Designing an antibody Fv against Salmonella IacP

The target is IacP, a probable acyl carrier protein from Salmonella typhimurium. The site spans helices and loops, mixing acidic and basic side chains with patches of nonpolar surface.

Target sequence: MNMDIEARVKKVITSCIAVDVDSINGQTHLVEDLYADSLDLIDIVFGLSEEFDISCNENDLPDMMTFADICRVVKKSLESRV

Starting Fv: VH: QVQLQESGPGLVKPSETLSLTCTVSGFSVRGGSWHWVRQAPGKGLEWLGVILGDIYVDYNTPFTSRLTISVDTSKNQFSLKLSSVTAADTAVYYCARNYDFALKHWGQGTLVTVSS VL: EIVLTQSPDFQSVTPKEKVTITCRASQSIDDFLHWYQQKPDQSPKLLIKHASESVSGIPSRFSGSGSGTDFTLTINSLEAEDAATYYCQQSWETPRTFGQGTKLEIK

Predicted starting complex, target first:
């Protein structure tokens, strides 16, 4: 599950931002390192919601600035479905 | 090293607008999740709201009609305006940066007194 | 809104002793619970994040435990400099909320 979550999150990020998937690590920052704009961030939120069938929305963005943060949000949302 | 510093008037008259600025150094204000927290004298900590760059803002429920948080990317600052203040708004106001869901970096705080 | 209730409100402690402070959440917040220390006339300082995760620069005598609704901050060998007020804070949902604080004093 955890490795599956990480790989799937990376796929969502790379579908929204032009970046080498192998350069993404836990500390990779969407804005400072990947230069995401507001549209990119919204696209990532929608992409995560679709990929994982979860209710991820803009209210989660303040806690989603790094790859590790995103994985934690996704895990939280998956656990909340049960 | 990320550093935050609050600034603004220490005295505000009732019914007027409290206005504070947090100056950020060592990190781009555009890339951060920025919070305001206050503490009335002798009391606990109260979360006021959050802003993420120029993208997202949210306020604690009692403040939604009076509070505005904004960012100035050219000055690397974010700001707080609280309208229609009363003595109940007397507090030390802190700016803080979110990291890993926790408030990791804090300003030194600035006391704002609401008094005639 | 999630209410965090700390215990005790106040504790007078002897140096070198083990101190525990508890925080209880009004609903499950998983491990989205953080601990802060605030010394007089200073800003809060993050001690423990996500219930039990260490923070760089924080002495190892500080540790945290718990998940769900019940959380504990432990100071394994109290030092005089640990006299402060301690707050728990949840980041499970908006608005973020703090416990009412626990003041520790040195005997």
């Amino acid at each position: 599950m955890n490795m599956d979550i990480e790989a799937r999150v990376k796929k969502v990020i790379t579908s929204c931002i032009a970046v080498d998937v192998d350069s993404i690590n836990g500390q990779t920052h969407l804005v400072e390192d990947l230069y995401a704009d507001s549209l990119d961030l919204i696209d990532i939120v929608f992409g995560l919601s679709e990929e994982f069938d979860i209710s991820c929305n803009e209210n989660d963005l303040p806690d989603m600035m790094t790859f590790a943060d995103i994985c934690r949000v996704v895990k939280k949302s998956l656990e909340s479905r049960v | 090293q990320v550093q935050l510093q609050e600034s603004g008037p220490g005295l505000v008259k009732p019914s007027e607008t409290l206005s504070l600025t947090c100056t950020v150094s060592g990190f781009s204000v555009r890339g951060g999740s920025w919070h305001w927290v206050r503490q009335a004298p002798g009391k606990g900590l109260e979360w006021l709201g959050v802003i993420l760059g120029d993208i997202y803002v949210d306020y604690n429920t009692p403040f939604t009609s009076r509070l505005t948080i904004s960012v100035d990317t050219s000055k690397n600052q974010f700001s707080l305006k609280l309208s229609s203040v009363t003595a109940a708004d007397t507090a030390v106001y802190y700016c803080a940066r979110n990291y890993d869901f926790a408030l990791k970096h804090w300003g030194q705080g600035t006391l704002v007194t609401v008094s005639s | 809104e999630i209410v965090l209730t700390q215990s005790p409100d106040f504790q007078s402690v002897t140096p070198k002793e083990k101190v525990t402070i508890t925080c209880r959440a009004s609903q499950s917040i998983d491990d989205f619970l953080h601990w802060y220390q605030q010394k007089p006339d200073q800003s809060p300082k993050l001690l423990i994040k996500h219930a039990s995760e260490s923070v760089s620069g924080i002495p190892s005598r500080f540790s945290g435990s718990g998940s769900g609704t019940d959380f504990t901050l432990t100071i394994n060998s109290l030092e005089a400099e640990d006299a402060a007020t301690y707050y728990c804070q949840q980041s499970w949902e908006t608005p973020r909320t703090f416990g009412q604080g626990t003041k520790l004093e040195i005997k």

Residues are numbered sequentially along each chain, without an antibody numbering scheme. Every structure and every effect on binding described here comes from computation rather than experiment. Each mutant is made from, and compared with, the best design so far, called the template.

Mutant 1. Q: What does heavy-chain R30F/S33V/D100H/F101D do in CDR-H1 and CDR-H3?
A: Predicted binding is far weaker. In the template, heavy-chain R30 and S33 hydrogen-bond to the target backbone at A36 and P62, respectively. Heavy-chain D100 forms a salt bridge with target R72, and heavy-chain F101 rests against target D63, R72 and V73. The mutant cannot be placed reliably, so its contacts are unknown, and no single substitution can be blamed.

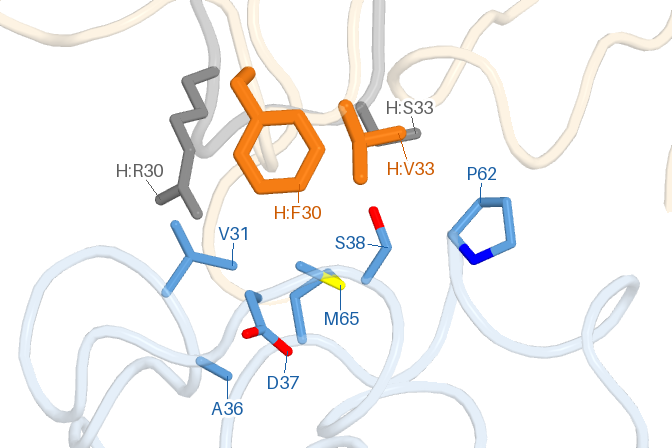
Heavy-chain R30F/S33V near target V31, A36 and P62, with old side chains gray, new ones orange and target residues blue. The close-ups each come from a single predicted structure, whose polar contacts are dashed; the text goes by what most predictions agree on, which may be fewer bonds.

Mutant 2. Q: How does heavy-chain D100W fare alone in CDR-H3?
A: It ranks far worse. The aspartate sits close to the like charge of target D69 but pairs with target R72. Tryptophan removes both charge interactions and adds a large ring. Either the lost pairing or crowding could be responsible, but the modelled complex is too uncertain to tell.

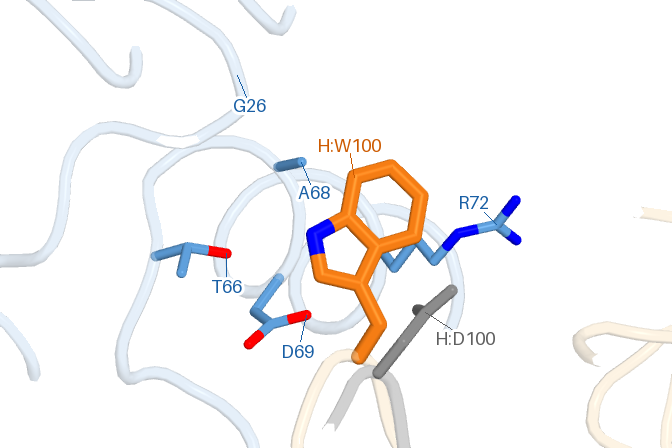
Heavy-chain D100W with target T66, A68, D69 and R72.

Mutant 3. Q: What about the neighboring substitution, heavy-chain F101Y?
A: This is expected to be a far weaker binder. Phenylalanine lies against target D63, R72 and V73, and tyrosine adds only a hydroxyl, yet no dependable binding arrangement emerges. This spot may have little room for an extra polar group.

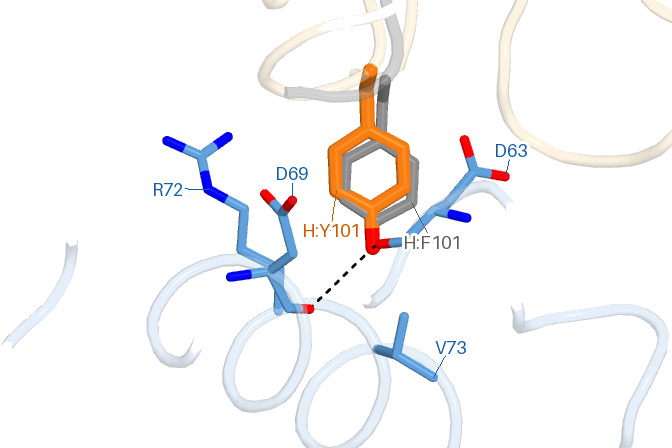
Heavy-chain F101Y with target D63, D69, R72 and V73.

Mutant 4. Q: What happens with a positive charge there, heavy-chain F101R?
A: Predicted affinity is far lower. Although target D63 and D69 offer negative charges nearby, the mutant has no trustworthy pose. A plausible reading is that nonpolar packing against target V73 and R72 matters more than a possible salt bridge.

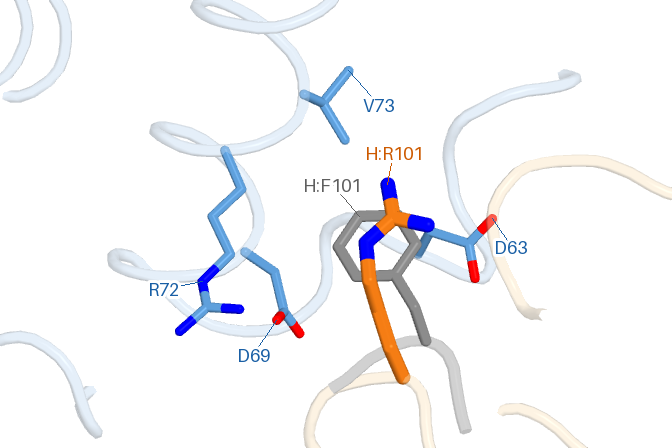
Heavy-chain F101R beside target D63, D69, R72 and V73.

Mutant 5. Q: What follows from heavy-chain G53D/D58G/K104S with light-chain E93D, across CDR-H2, CDR-H3 and CDR-L3?
A: The mutant ranks far worse. None of the original residues touches the target consistently, and the new complex is poorly defined, so contacts do not explain the result. Exchanging glycines might alter loop shape, but that is conjecture.

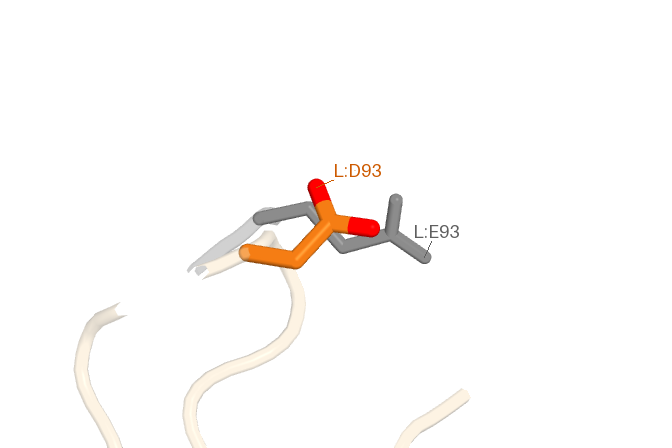
Light-chain E93D, with no target residue close enough to draw.

Mutant 6. Q: How does lysine behave in CDR-H3, as heavy-chain F101K?
A: Predicted binding is far weaker. The ring that covers target D63, R72 and V73 gives way to a flexible, charged chain, and the Fv's placement becomes uncertain. Together with tyrosine and arginine, this suggests a preference for a purely nonpolar ring.

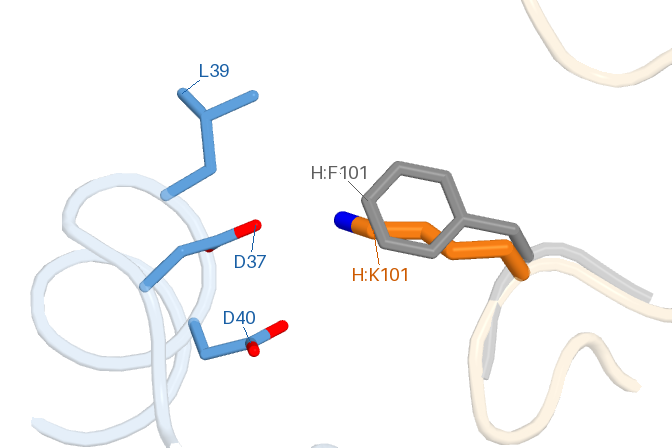
Heavy-chain F101K with target D37, L39 and D40, the old binder overlaid on the new pose.

Mutant 7. Q: What is the effect of heavy-chain N98L, also in CDR-H3?
A: Predicted affinity is higher, and this mutant becomes the template. Asparagine hydrogen-bonds to target D63 and the backbone of target P62, whereas leucine simply packs against D63. A polar group must shed water to enter an interface, and its hydrogen bonds do not always repay that cost. A similarly sized nonpolar side chain may therefore be easier to bury here.

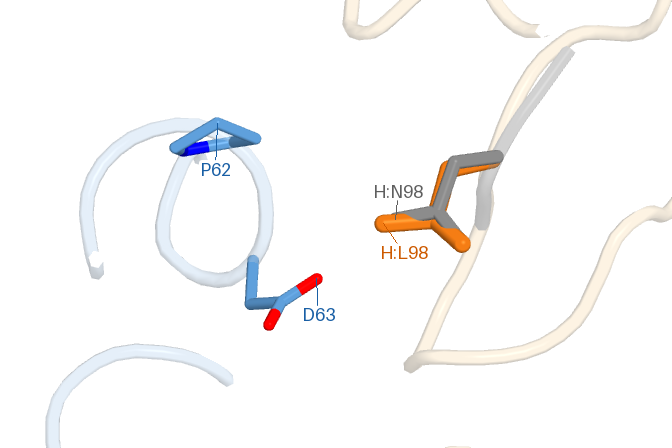
Heavy-chain N98L beside target P62 and D63.

Mutant 8. Q: What does heavy-chain Y56H do in CDR-H2?
A: It ranks about the same, so the template keeps tyrosine. Tyrosine lies against target E58, N59 and P62; histidine gives up E58, retains the others and hydrogen-bonds to N59. Elsewhere, heavy-chain S28 gains a backbone hydrogen bond to target E32, heavy-chain F101 reaches target D69, and heavy-chain G31 loses its backbone bond to target H29. These changes appear to cancel.

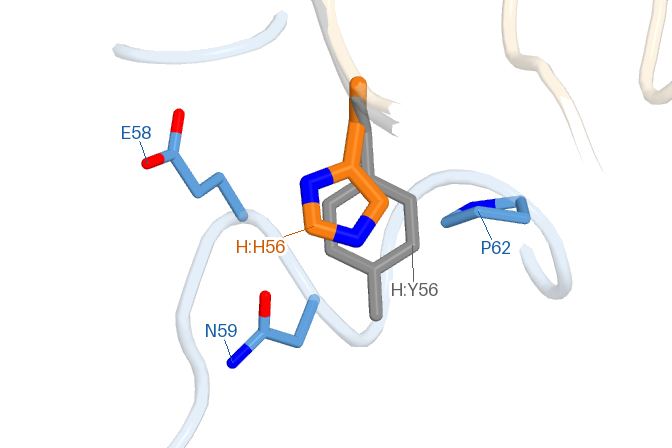
Heavy-chain Y56H with target E58, N59 and P62.

Mutant 9. Q: How does heavy-chain F101K fare now that the template carries heavy-chain L98?
A: Again it is expected to be a far weaker binder, with no credible pose. The nearby leucine apparently cannot compensate for removing the ring from target D63, R72 and V73.

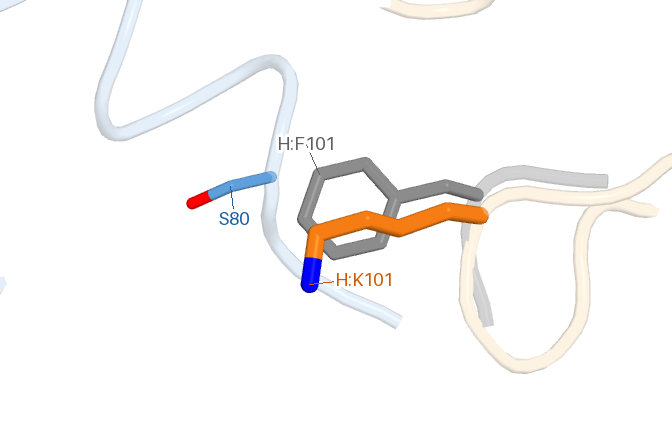
Heavy-chain F101K with target S80, the old binder overlaid on the new pose.

Mutant 10. Q: What comes of light-chain R96K in CDR-L3?
A: Predicted affinity is far lower. Arginine forms a salt bridge with target D63, while lysine's contacts cannot be assigned with confidence. Because the charge is unchanged, the pairing probably depends on arginine's longer reach or its flat, hydrogen-bonding guanidinium group.

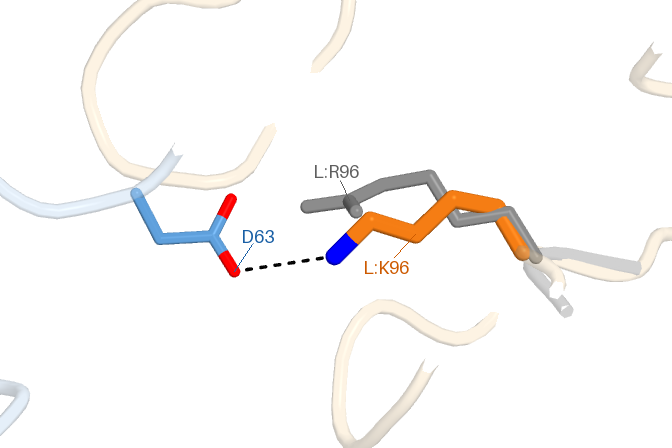
Light-chain R96K beside target D63.

Mutant 11. Q: How does heavy-chain V50W/Y56H in CDR-H2 combine with light-chain H50Y/W92Y in CDR-L2 and CDR-L3?
A: The combination ranks far worse, and its geometry is unreliable. In the template, heavy-chain V50 touches target P62, light-chain H50 hydrogen-bonds to target R72, and light-chain W92 lies against target K76. Heavy-chain Y56H alone is roughly neutral, so suspicion falls on the other substitutions, individually or together.

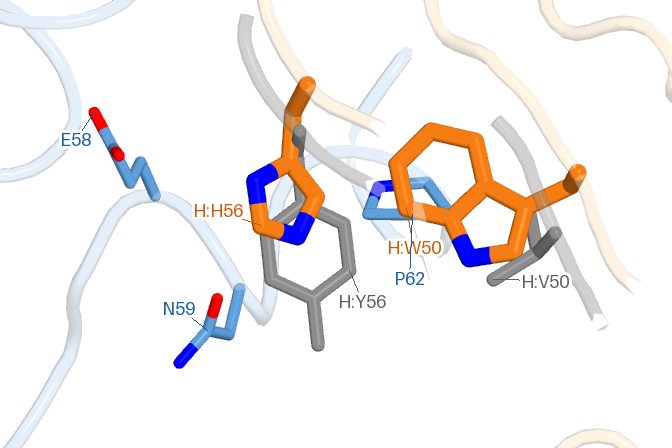
Heavy-chain V50W/Y56H with target E58, N59 and P62.

Mutant 12. Q: What about heavy-chain V29I/D100S/K104S in CDR-H1 and CDR-H3, together with light-chain W92D?
A: Predicted binding is far weaker. Heavy-chain V29 and K104 have no consistent target contacts, but the other substitutions remove a charge paired with target R72 and a ring resting on target K76. Those losses may contribute, although no dependable structure shows what replaces them.

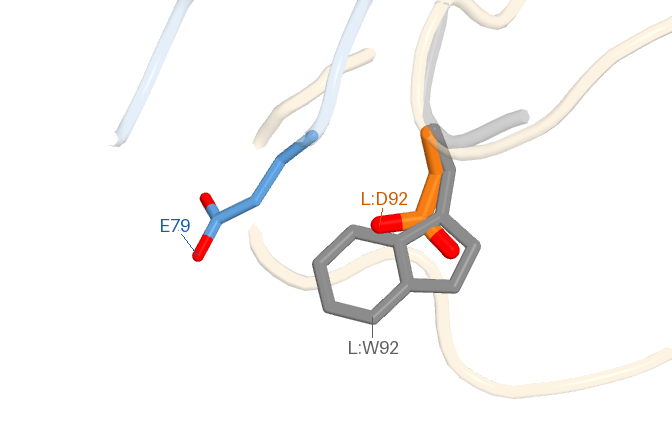
Light-chain W92D with target E79, the old binder overlaid on the new pose.

Mutant 13. Q: What results from heavy-chain G31A/G32A in CDR-H1 with light-chain F32Y/S54L in CDR-L1 and CDR-L2?
A: This is expected to be a far stronger binder, and all four substitutions enter the template. Heavy-chain A31 keeps the backbone hydrogen bond to target H29 and adds packing against target V31 and E32, while heavy-chain A32 just brushes target M65. Light-chain Y32 only grazes target R72 and K76, where phenylalanine packs more fully, and light-chain position 54 still makes no steady contact. Heavy-chain F101 gains contact with target D69, but heavy-chain F27 leaves target H29, heavy-chain Y56 leaves target E58, and heavy-chain D100 loses its salt bridge to target R72. The alanines may fill space and stiffen their loop, though no substitution's share is isolated.

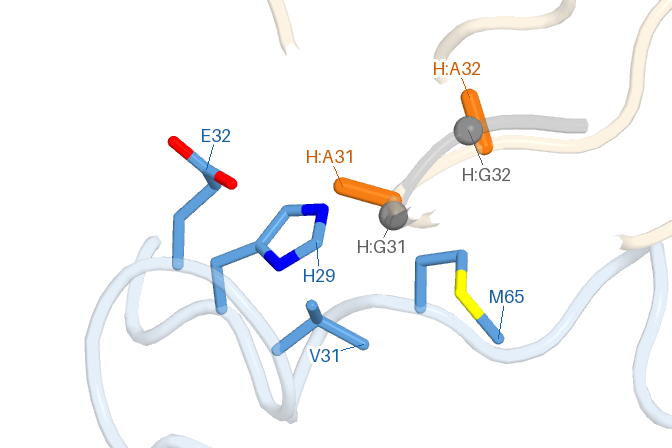
Heavy-chain G31A/G32A with target H29, V31, E32 and M65.

Mutant 14. Q: How does heavy-chain V50M/L52N/I55T in CDR-H2 fare alongside light-chain W92N?
A: It ranks far worse, with no well-defined complex. In the template, heavy-chain L52 covers target L61, P62 and M65, heavy-chain I55 meets target S38, and light-chain W92 lies along target K76. Polar replacements probably suit this packing poorly, although the methionine's effect cannot be separated from theirs.

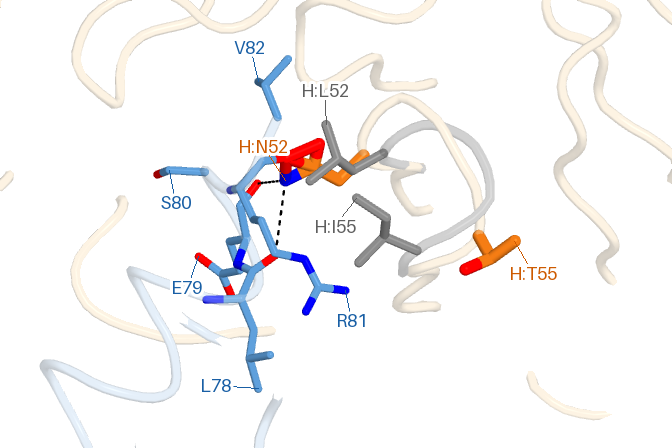
Heavy-chain L52N/I55T with target L78 through V82, the old binder overlaid on the new pose.

Mutant 15. Q: What happens with heavy-chain A31G/A32G/L98G and light-chain Y32F?
A: Predicted affinity is far lower, and the binding mode is uncertain. The glycines remove side chains that meet target V31, E32 and D63, and they may loosen CDR-H1 and CDR-H3. Three substitutions restore starting residues while heavy-chain L98G is new, so the loss could reflect the reversions, the missing leucine or both.

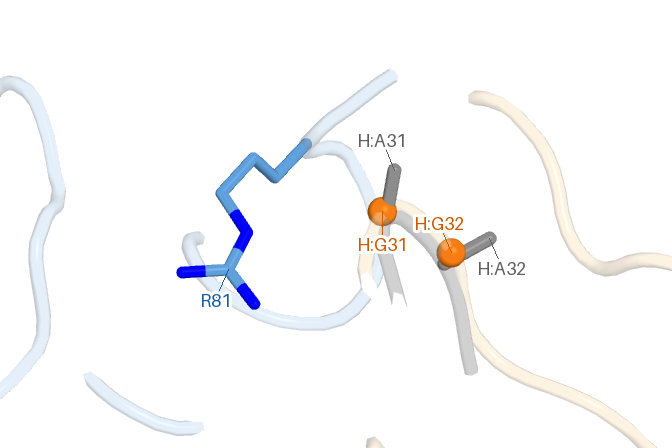
Heavy-chain A31G/A32G with target R81, the old binder overlaid on the new pose.

Mutant 16. Q: What does light-chain P95L do in CDR-L3?
A: Predicted binding is slightly stronger, and the substitution joins the template. Neither proline nor leucine touches the target consistently, so contacts offer no explanation. Freeing the backbone from proline's ring might subtly adjust the nearby light-chain W92 and R96.

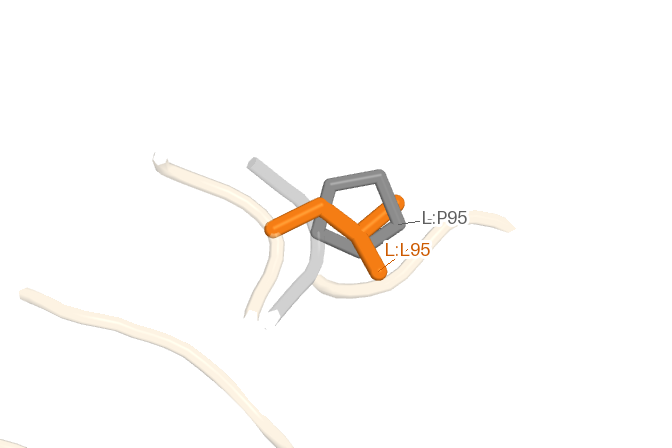
Light-chain P95L, with no target residue near enough to show.

Mutant 17. Q: What is the effect of heavy-chain S28R in CDR-H1 with light-chain D31Y/Y32Q/W92Y in CDR-L1 and CDR-L3?
A: The mutant is expected to be a far weaker binder. In the template, light-chain D31 forms a salt bridge with target R72 and light-chain W92 covers target K76; the other two positions make only glancing contact. Losing the acid or shrinking the ring could matter, but the new contacts are too uncertain to interpret.

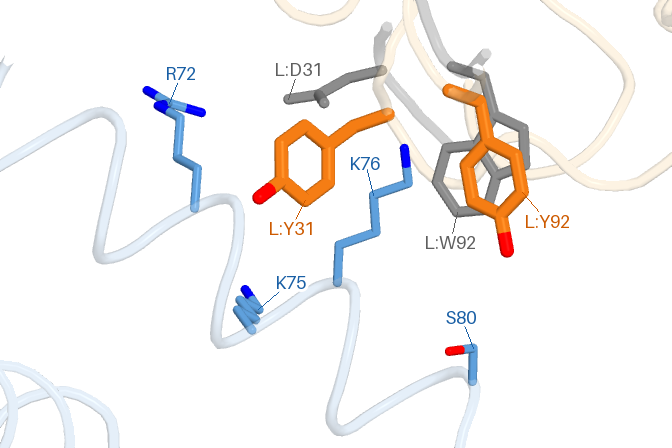
Light-chain D31Y/W92Y with target R72, K75, K76 and S80.

Mutant 18. Q: How does light-chain H50Q fare alone in CDR-L2?
A: It ranks far worse. Histidine both hydrogen-bonds to target R72 and lies against it. Glutamine can also form hydrogen bonds, yet it yields no convincing pose, suggesting that the compact ring's shape matters too.

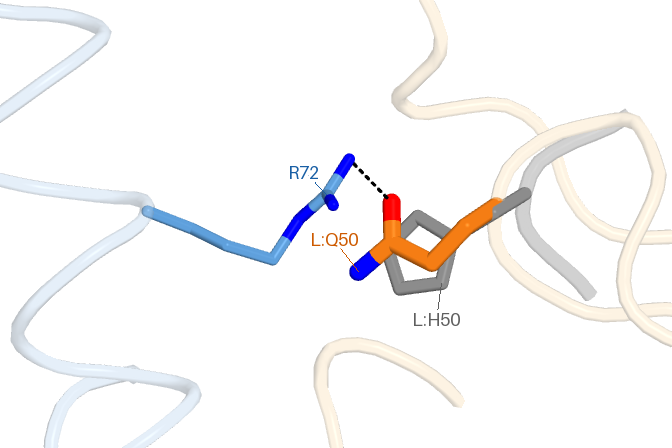
Light-chain H50Q beside target R72.

Mutant 19. Q: What follows from heavy-chain S28N/L52T with light-chain Y32Q/H50W, in the first two CDRs of each chain?
A: Predicted binding is far weaker, and the Fv has no reliable placement. Threonine offers less nonpolar surface than leucine for target L61, P62 and M65, while tryptophan may be too bulky to replace histidine against target R72. Both explanations are plausible, but neither substitution is tested alone.

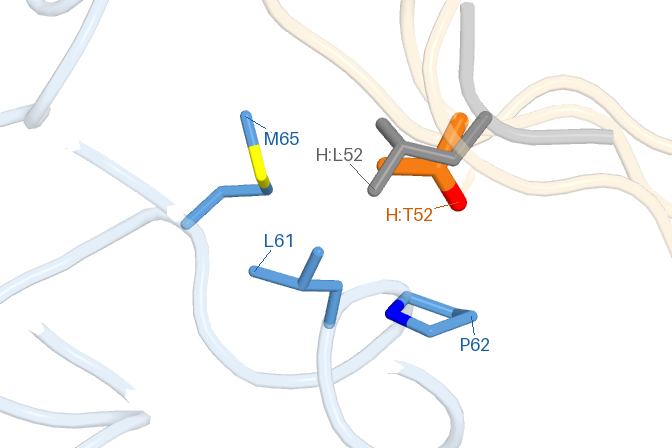
Heavy-chain L52T with target L61, P62 and M65.

The best design overall is mutant 16, which carries heavy-chain G31A/G32A/N98L and light-chain F32Y/S54L/P95L. It ranks far better than the starting Fv, and its interface is predicted with confidence.

Final Fv: VH: QVQLQESGPGLVKPSETLSLTCTVSGFSVRAASWHWVRQAPGKGLEWLGVILGDIYVDYNTPFTSRLTISVDTSKNQFSLKLSSVTAADTAVYYCARLYDFALKHWGQGTLVTVSS VL: EIVLTQSPDFQSVTPKEKVTITCRASQSIDDYLHWYQQKPDQSPKLLIKHASELVSGIPSRFSGSGSGTDFTLTINSLEAEDAATYYCQQSWETLRTFGQGTKLEIK

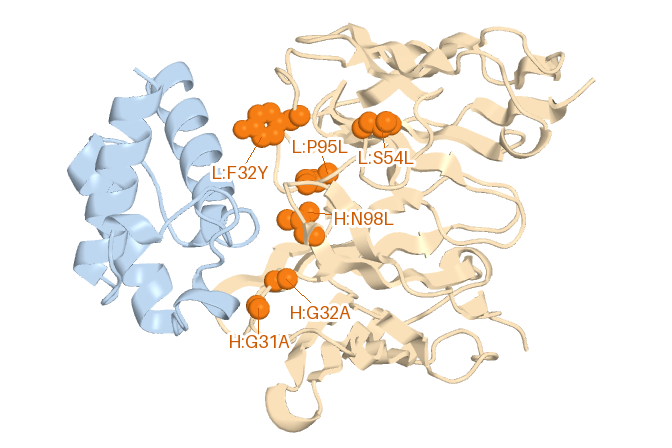
The whole final complex, with the target pale blue, the binder pale orange and side chains that differ from the start as orange spheres.

Against this target, the predictions favor nonpolar packing from CDR-H3: heavy-chain L98 against target D63, and heavy-chain F101 across target D63, D69, R72 and V73. They also favor arginine at light-chain 96, paired with target D63, and histidine at light-chain 50, against target R72. These preferences have the clearest support, because single substitutions test each one.

Around them, the favored design places hydrophobic heavy-chain L52 on target L61, P62 and M65, aromatic light-chain W92 on target K76, and acidic light-chain D31 and E53 beside target R72, though none is tested individually. Heavy-chain position 56 accepts tyrosine or histidine. Alanines at heavy-chain 31 and 32 are favored as part of a set with light-chain Y32 and L54, and leucine at light-chain 95 adds a slight predicted gain.

The predictions argue against a charge or hydroxyl at heavy-chain 101, tryptophan at heavy-chain 100, lysine at light-chain 96 and glutamine at light-chain 50. Even on this highly charged surface, they favor side chains that fit in shape as well as chemistry, so keeping a residue's charge or hydrogen-bonding ability is not always enough.